Fitting a nanobody to a DUF1330 protein

How does a binder cover greasy side chains without stranding the polar groups between them? That is the problem posed by this site on a DUF1330 domain-containing protein from Pseudomonadota, where helices and strands set leucines and isoleucines among threonines, charged residues and a histidine.

Target sequence: MNNPALFVAEFEISDAEGMTPYLTQIGATLEPFGGRLVSLDHNVVSLEGDTVKGGMAVIAFDDMEKAQAWYHSAAYQAIIPIRQKAARTRAYIIDGLAQ

Starting nanobody: EVQLLESGGGEVQPGGSLRLSCAASGFSFSLSVLSWYRQAPGKQREWVSTIFPGGWTYYAESVKGRFTISRDNAKNTLYLQMSSLRAEDTAVYYCAALDLGPWLRPSGRGEGKEYWGQGTLVTVKP

This is the structural model for those sequences.
């Protein structure tokens, strides 16, 4: 039984050029953990509560263990500073329901 | 087999307008982050504008309000509409694509690739 996990990031890019090295490298960091981009959107429709400023990305994993292992992997940790310099980010992982 | 081919450059008077095009092939255009850069003689390449797969855009401060980036995924073409041109806009303009398609597949092959065109010259007369 696999409960999918979703890495969700809200981001405000301040340096679009500076994001390029992160975007080039992130795919290779995801591959060993089976991460797959589900959504990359800047047209978020805010319905209630605080508005989402900027955009959102959603990356799916087969389970929470893989999502967390990816985030803490040496390969991903090495590129986080590139993203943080180029964008303000709020990120979290949520557990999904059994498929 | 990847190609990015810019066109639409030329000479223009100050205050004039030009529309640059970048015809693309050989990669997942609709899943690509697309950008324009420019390089004036003797200067470093300068970022101009970026448009993401979802259509949202970013601009360098020096061109904001004067340039508009857009994409036509059906024609695999990136555009830059330039207006209110100034002498300092004289440069070779390059399109660039960062193809996100390789890492969107279920196999998880994360080979994001960055491609560049050969450039088109824009000259704003003094």
């Amino acid at each position: 039984m696999n409960n999918p996990a979703l890495f969700v990031a809200e981001f405000e890019i301040s340096d679009a050029e500076g994001m390029t090295p992160y975007l080039t490298q992130i795919g290779a960091t995801l591959e060993p953990f089976g991460g797959r981009l589900v959504s990359l959107d800047h047209n978020v429709v805010s319905l209630e509560g605080d508005t989402v400023k900027g955009g959102m990305a959603v990356i799916a994993f087969d389970d929470m263990e893989k999502a967390q292992a990816w985030y803490h992997s040496a390969a991903y940790q090495a590129i986080i500073p590139i993203r943080q310099k180029a964008a303000r980010t709020r990120a979290y992982i949520i557990d999904g329901l059994a498929q | 087999e990847v190609q990015l081919l810019e066109s639409g450059g030329g000479e223009v008077q100050p205050g004039g307008s030009l529309r640059l095009s970048c015809a693309a092939s050989g990669f997942s255009f609709s899943l690509s982050v697309l950008s324009w850069y420019r390089q004036a003689p003797g200067k470093q390449r300068e970022w101009v504008s970026t448009i993401f797969p979802g259509g949202w855009t970013y601009y360098a401060e020096s061109v904001k309000g004067r340039f508009t980036i857009s994409r036509d995924n059906a024609k695999n073409t990136l555009y830059l509409q330039m207006s209110s041109l100034r002498a300092e806009d004289t440069a070779v303009y390059y399109c660039a694509a960062l193809d996100l398609g390789p890492w969107l597949r279920p196999s998880g092959r994360g080979e994001g690739k960055e491609y560049w065109g050969q450039g088109t010259l824009v000259t704003v007369k003094p």

All structures here are computed, and each mutation's effect is inferred from a predicted interface rather than measured. Residues are numbered sequentially along each chain, not by an antibody scheme. Every mutation is in the nanobody, whose binding loops are CDR1, CDR2 and CDR3. Each candidate is built from, and compared with, the best design so far, called the template.

1. Q: Trp56 in CDR2 rests against target Phe11, Leu40, Asp41 and His42. Is asparagine in its place a help, a hindrance or neither? A: Neither, by the prediction, so the template stays. Asparagine only grazes target His42, suggesting that the big ring's contacts bring little net benefit.

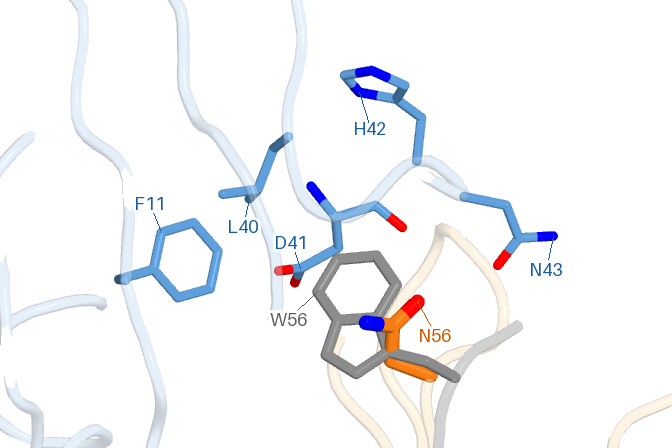
Asparagine (orange) in place of Trp56 (gray), with target Phe11, Leu40, Asp41 and His42 in blue. Here and below, any dashes link polar atoms that lie close in one sampled model; the text goes by what most predictions agree on, which may be fewer bonds.

2. Q: Phe52 in CDR2 lies against target Ile13 and Leu23. With isoleucine in its place, should binding hold, rise or fall? A: It is expected to fall. No reliable pose emerges, but a branched chain may be a poor substitute for a flat ring here.

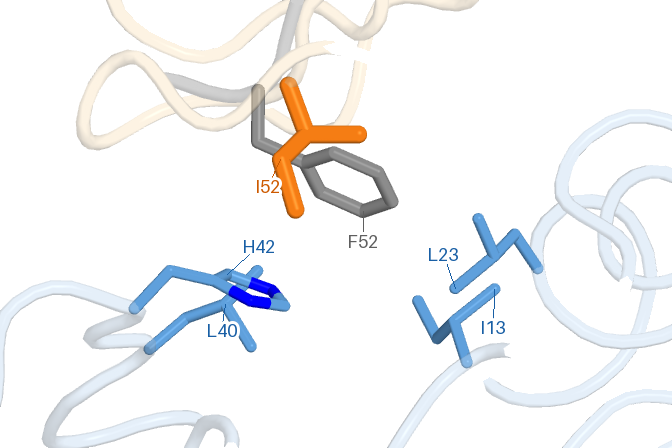
Isoleucine in place of Phe52, near target Ile13, Leu23, Leu40 and His42.

3. Q: In CDR3, Leu100 grazes target Leu23 and Leu40, Leu104 meets target Leu37, and Gly112 skims target Thr24. Does phenylalanine in place of both leucines, with alanine in place of Gly112, make a stronger binder? A: No, it is predicted to bind about as well. Phe100 covers target Leu23, Leu37 and Leu40, Phe104 reaches target Leu37, Val38 and Ser39, and Ala112 brushes target Gly27. The added contact brings no evident gain, and the template stays.

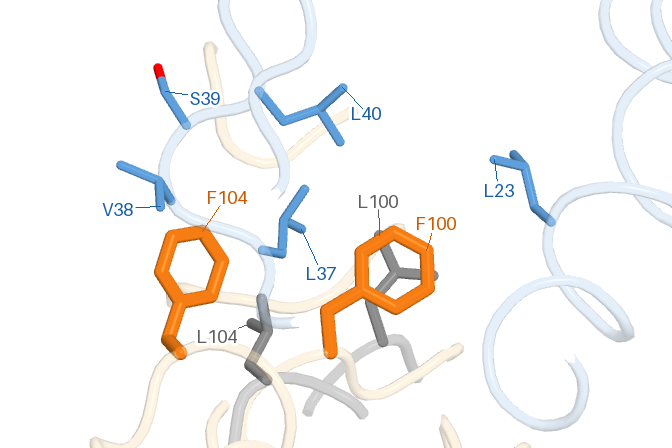
Phenylalanines in place of Leu100 and Leu104, near target Leu23, Leu37, Val38, Ser39 and Leu40.

4. Q: Gly108 in CDR3 has no lasting contact with the target. Does aspartate in its place hurt or help? A: Neither, as modelled, and glycine stays. Aspartate only skims target Glu31, perhaps too lightly for the like charges to matter, while binder Trp103 picks up target Leu23.

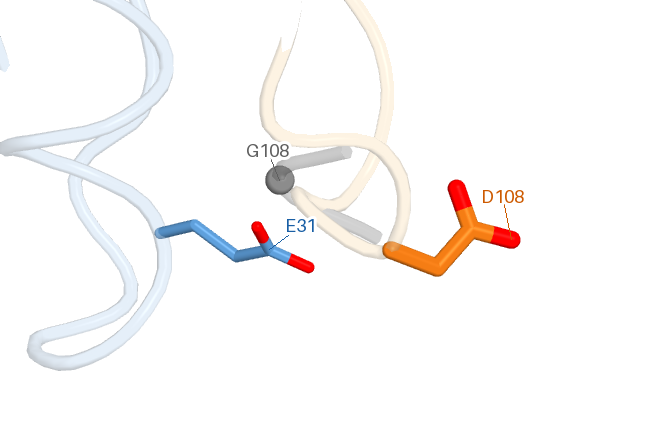
Aspartate in place of Gly108, near target Glu31, with the old binder laid onto the new pose.

5. Q: Trp103 in CDR3 spreads over target Ile26, Gly27, Leu30 and Leu37. What is the verdict on leucine in its place? A: A predicted help, and this candidate becomes the template. Leucine keeps target Ile26 and Leu37 and adds a backbone-to-backbone hydrogen bond with the latter. The smaller side chain probably lets the loop settle against the target's strand while still covering hydrophobic surface.

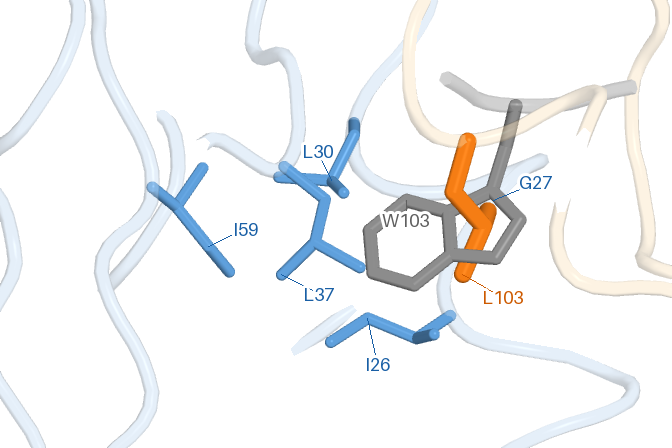
Leucine in place of Trp103, near target Ile26, Gly27, Leu30 and Leu37.

6. Q: Ser107 in CDR3 makes no consistent target contact. With glycine in its place, does the candidate keep, gain or lose binding? A: It is predicted to lose binding. Glycine finds no partner either, and binder Leu103 shifts from target Ile26 to Gly27. Extra backbone freedom may unsettle the loop.

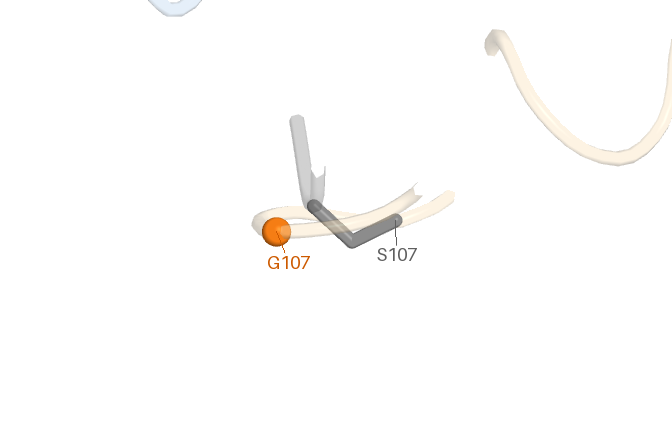
Glycine in place of Ser107, with no target residue close enough to draw.

7. Q: Tyr58 in CDR2 leans on target Ile13 and Ala16. Does asparagine in its place make a stronger binder? A: No, a far weaker one in the prediction, with no dependable pose. A short polar amide probably cannot cover this nonpolar patch as the ring does.

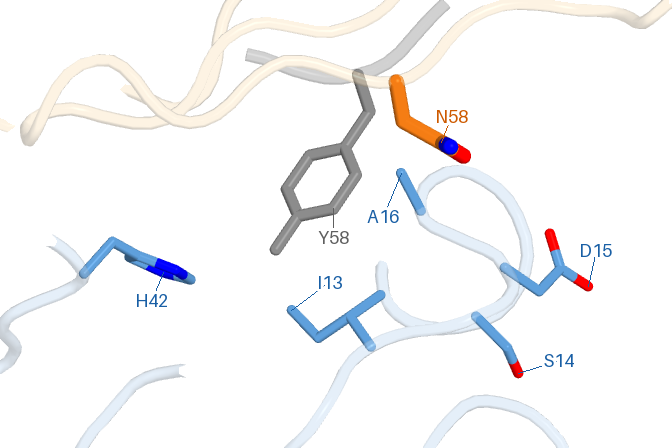
Asparagine in place of Tyr58, near target Ile13, Ala16 and His42.

8. Q: Glu111 in CDR3 sits against target Thr24. Does arginine in its place hurt or help? A: It hurts predicted binding badly. Arginine lies against target Ala28 instead. The longer chain and reversed charge may disturb the loop's seating on the helix, though the contacts alone do not explain so large a loss.

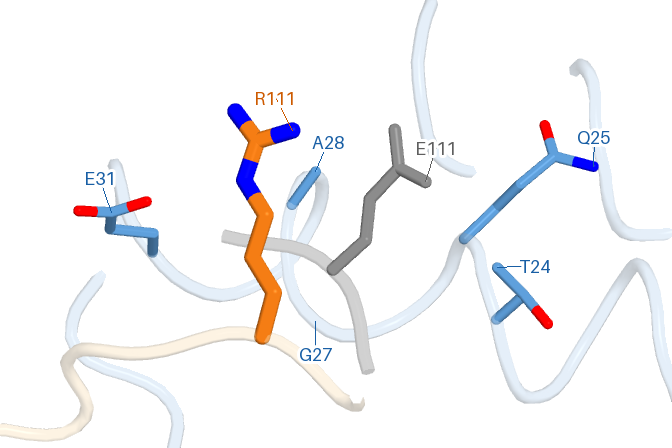
Arginine in place of Glu111, near target Thr24, Ala28 and Glu31.

9. Q: Phe52 contacts target Ile13 and Leu23, Tyr58 contacts target Ile13 and Ala16, and CDR3's Gly110 skims target Gly27 and Ala28. Are valine in place of Phe52, tryptophan in place of Tyr58 and leucine in place of Gly110 a help, a hindrance or neither? A: A large computed hindrance, leaving the pose uncertain. Losing the ring at 52 is a plausible cause, given candidate 2, but no mutation is isolated.

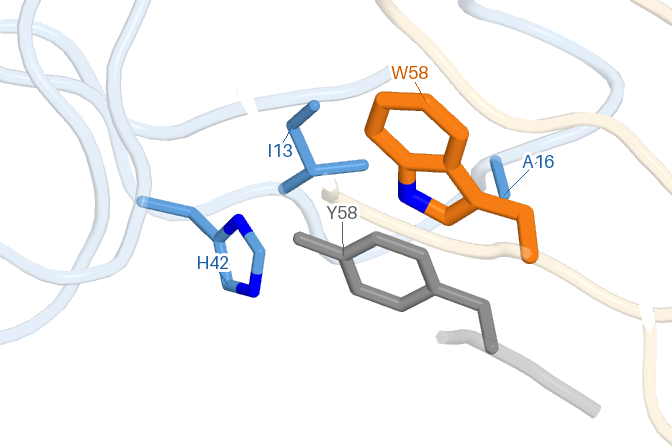
Tryptophan in place of Tyr58, near target Ile13, Ala16 and His42.

10. Q: CDR2's Thr50 grazes target Ala16, Phe52 covers target Ile13 and Leu23, and Leu103 holds target Ile26 and Leu37. With glycine in place of Thr50, leucine in place of Phe52 and valine in place of Leu103, should binding hold, rise or fall? A: It is expected to fall steeply, and no trustworthy pose remains. Trimming side chains in both loops may leave the interface underfilled, though the blame cannot be divided.

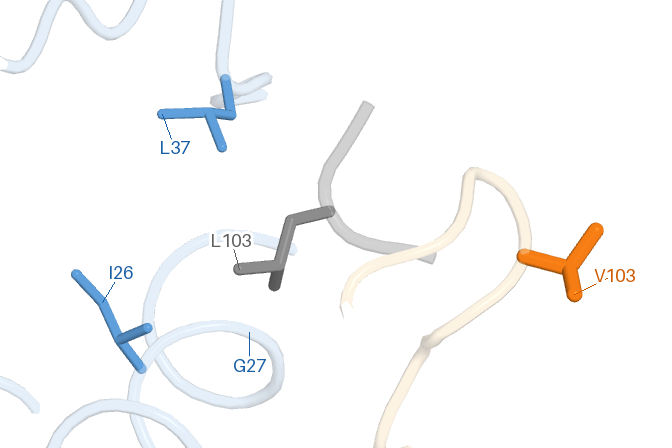
Valine in place of Leu103, laid onto the earlier design's pose, near target Ile26, Gly27 and Leu37.

11. Q: Does glutamate in place of Tyr58, the ring against target Ile13 and Ala16, make a stronger binder? A: No, it is predicted to be far weaker, with no settled pose. As with asparagine, the ring is gone, and burying a charge against nonpolar residues would likely add to the cost.

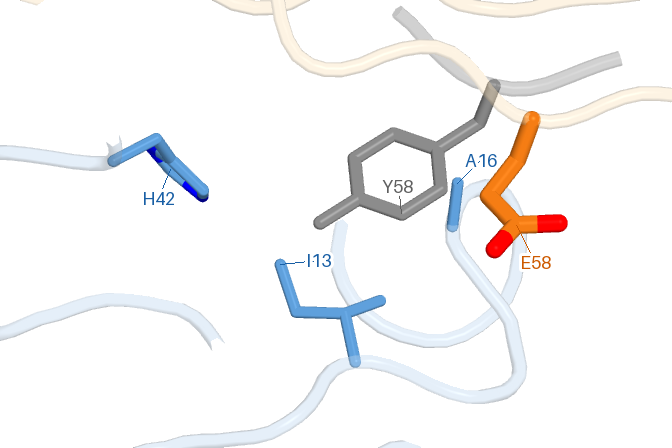
Glutamate in place of Tyr58, near target Ile13, Ala16 and His42.

12. Q: In this template, Gly112 shares a backbone hydrogen bond with target Thr24. Does phenylalanine in its place hurt or help? A: Neither, as computed, so glycine stays. The ring lies on target Gly27 and binder Leu98 gains target Thr24, but the hydrogen bond goes and binder Leu103 loses target Ile26. Gains and losses may cancel.

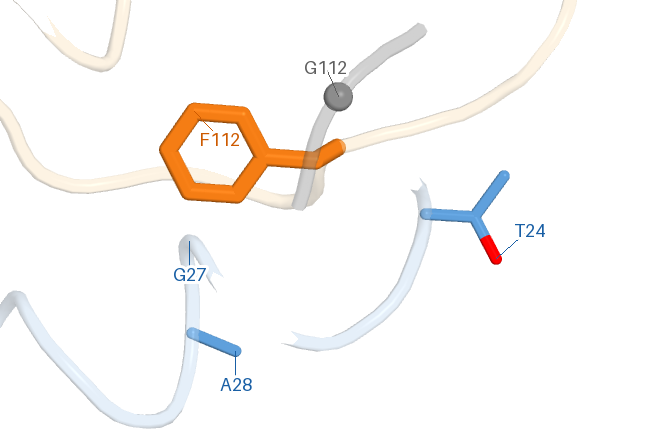
Phenylalanine in place of Gly112, near target Thr24, Gly27 and Ala28.

13. Q: Trp56 still covers target Phe11, Leu40, Asp41 and His42. What is the verdict on glycine in its place? A: A predicted help, and it joins Leu103 in the template. Glycine hardly reaches target His42, but its neighbours engage: Pro53 meets target Leu40, Gly54 forms a backbone hydrogen bond with target His42, and Tyr58 leans on that histidine. Since asparagine brings no gain on the earlier template, glycine's tiny size or backbone freedom may be what lets CDR2 close in.

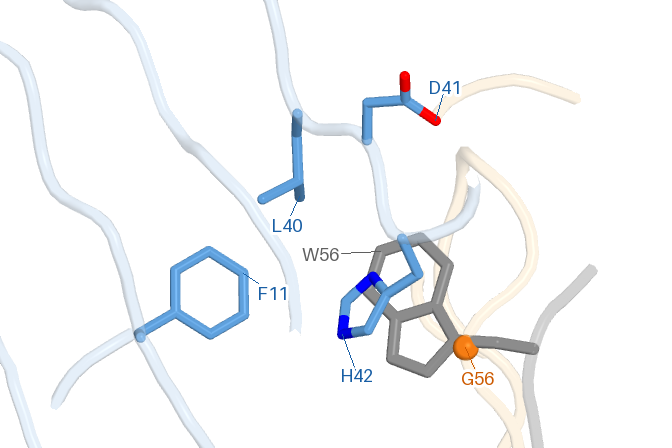
Glycine in place of Trp56, near target Phe11, Leu40, Asp41 and His42.

14. Q: In CDR3, Leu98 meets target Leu23 and Thr24, Leu100 grazes target Leu40, and Leu103 holds target Ile26 and Leu37. With glutamate in place of Leu98, isoleucine in place of Leu100 and lysine in place of Leu103, is binding kept, gained or lost? A: A large loss is predicted, with no reliable pose. Two charges facing largely hydrophobic surface are the likely trouble, although neither is tested alone.

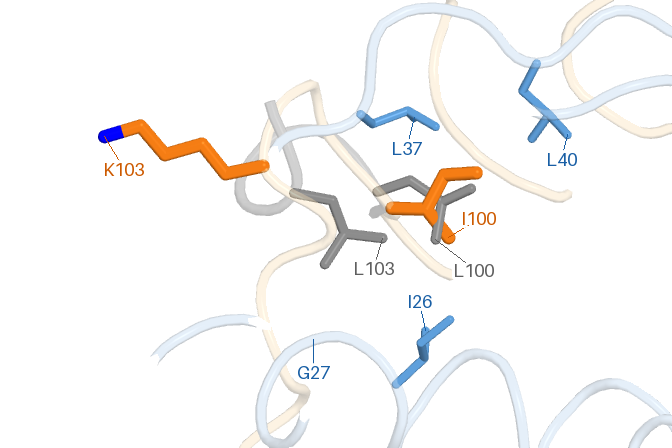
Lysine in place of Leu103 and isoleucine in place of Leu100, near target Ile26, Gly27, Leu37 and Leu40.

15. Q: Pro53 in CDR2 now rests on target Leu40. Does glycine in its place make a stronger binder? A: No, a far weaker one as modelled. Glycine makes no lasting contact, and binder Gly54 loses its bond to target His42. In CDR3, Leu103 loses its packing against target Leu37, and Pro106 leaves target Gly34. Proline's rigid ring may steady the whole pose.

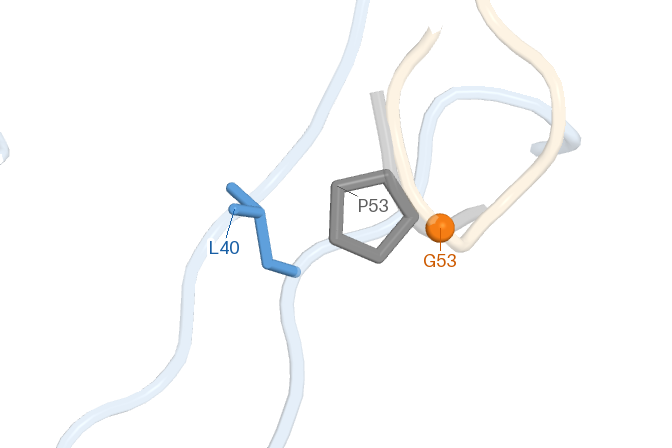
Glycine in place of Pro53, near target Leu40.

16. Q: Arg105 in CDR3 just brushes target Gly35 and Arg36. Does leucine in its place hurt or help? A: It hurts, by the prediction. Leucine finds no steady partner. This peripheral spot may prefer a polar side chain, but such faint contacts explain little.

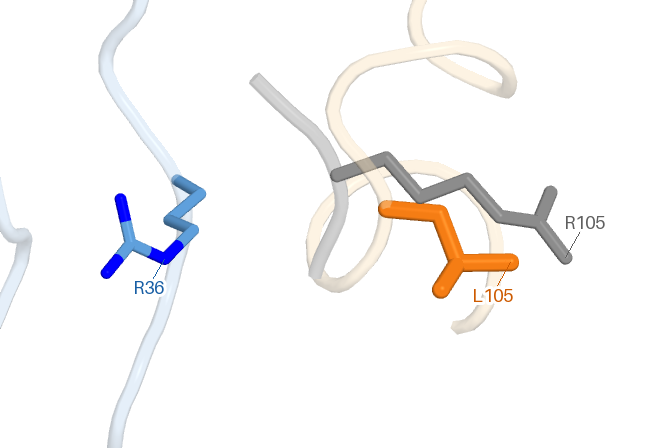
Leucine in place of Arg105, near target Arg36.

17. Q: Phe52 and Tyr58 together cover target Ile13, Ala16, Leu23 and His42, with Tyr58 hydrogen bonded to the histidine, while CDR3's Arg109 grazes target Glu31. Are serine in place of Phe52, methionine in place of Tyr58 and lysine in place of Arg109 a help, a hindrance or neither? A: A large predicted hindrance, with the pose unresolved. Removing both rings seems a likelier cause than the conservative lysine swap, though the effects are not separated.

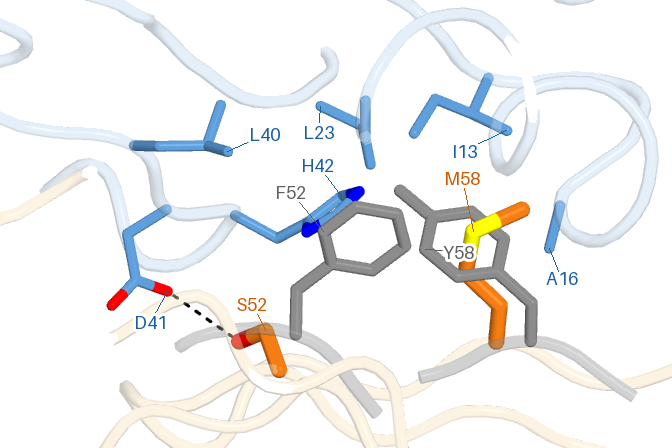
Methionine in place of Tyr58 and serine in place of Phe52, near target Ile13, Ala16, Leu23 and His42.

18. Q: In CDR3, Leu98 meets target Leu23 and Thr24, Arg105 brushes target Gly35 and Arg36, and Glu114 skims target Thr20. With isoleucine in place of Leu98, serine in place of Arg105 and leucine in place of Glu114, should binding hold, rise or fall? A: It is expected to rise, and all three enter the template. Ile98 adds target Thr20, Ser105 keeps the same light contacts, and Leu114 grazes target Thr20 and Thr24. Binder Val33 gains target Leu23, while binder Gly110 loses a backbone hydrogen bond to target Ala28. A snugger fit along the helix may be responsible, but the credit belongs to the set.

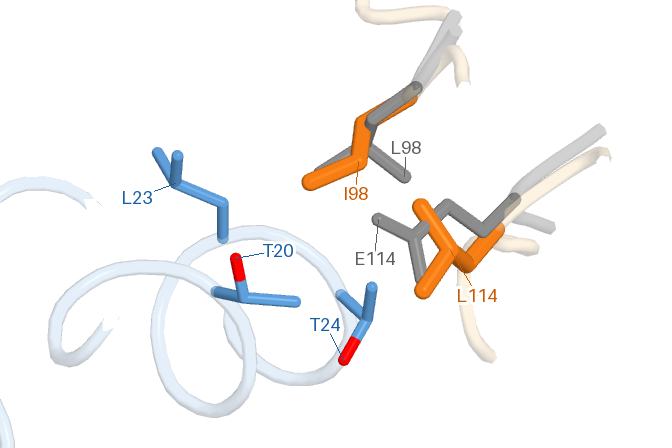
Isoleucine in place of Leu98 and leucine in place of Glu114, near target Thr20, Leu23 and Thr24.

Candidate 18 ranks highest in the series, with predicted binding far better than the start's. It carries Gly56, Ile98, Leu103, Ser105 and Leu114.

Final sequence: EVQLLESGGGEVQPGGSLRLSCAASGFSFSLSVLSWYRQAPGKQREWVSTIFPGGGTYYAESVKGRFTISRDNAKNTLYLQMSSLRAEDTAVYYCAAIDLGPLLSPSGRGEGKLYWGQGTLVTVKP

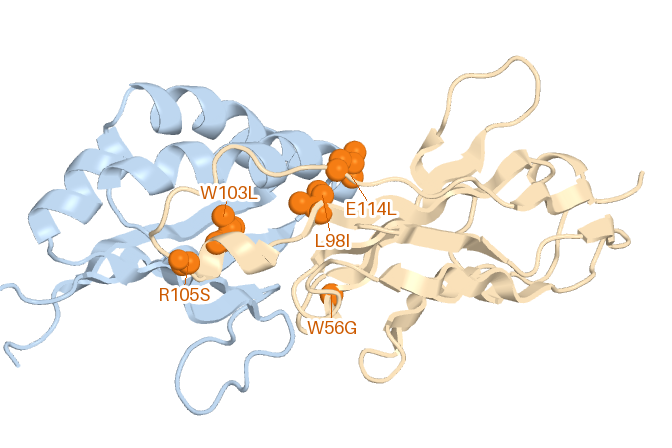
The final complex, with the target pale blue, the binder pale orange and side chains that differ from the start as orange spheres.

What does this target want from a binder? In CDR2, the predictions favor the aromatic rings of Phe52 and Tyr58 over the patch formed by target Ile13, Ala16, Leu23 and His42. They also favor Pro53 against target Leu40 and glycine at 56, with the backbone of Gly54 bonding to target Asn43 in the final model. Alongside, the binder's framework residues Tyr37 and Trp47 rest on target Glu17.

In CDR3, they favor medium-sized hydrophobic side chains: Ile98 along target Thr20, Leu23 and Thr24, and Leu103 and Leu104 on target Leu37. The loop's backbone supplies polar partners, with hydrogen bonds from Leu103, Gly110 and Gly112 to target Leu37, Glu31 and Thr24, respectively.

They disfavor isoleucine at binder position 52, asparagine or glutamate at 58, glycine at 53 or 107, leucine at 105 and arginine at 111. Charges at 98 and 103 look risky too, though they are tested only in combination. Extra bulk earns nothing by itself: added phenylalanines leave predicted binding about level, while two of the gains come from smaller residues that appear to let the backbone reach the target.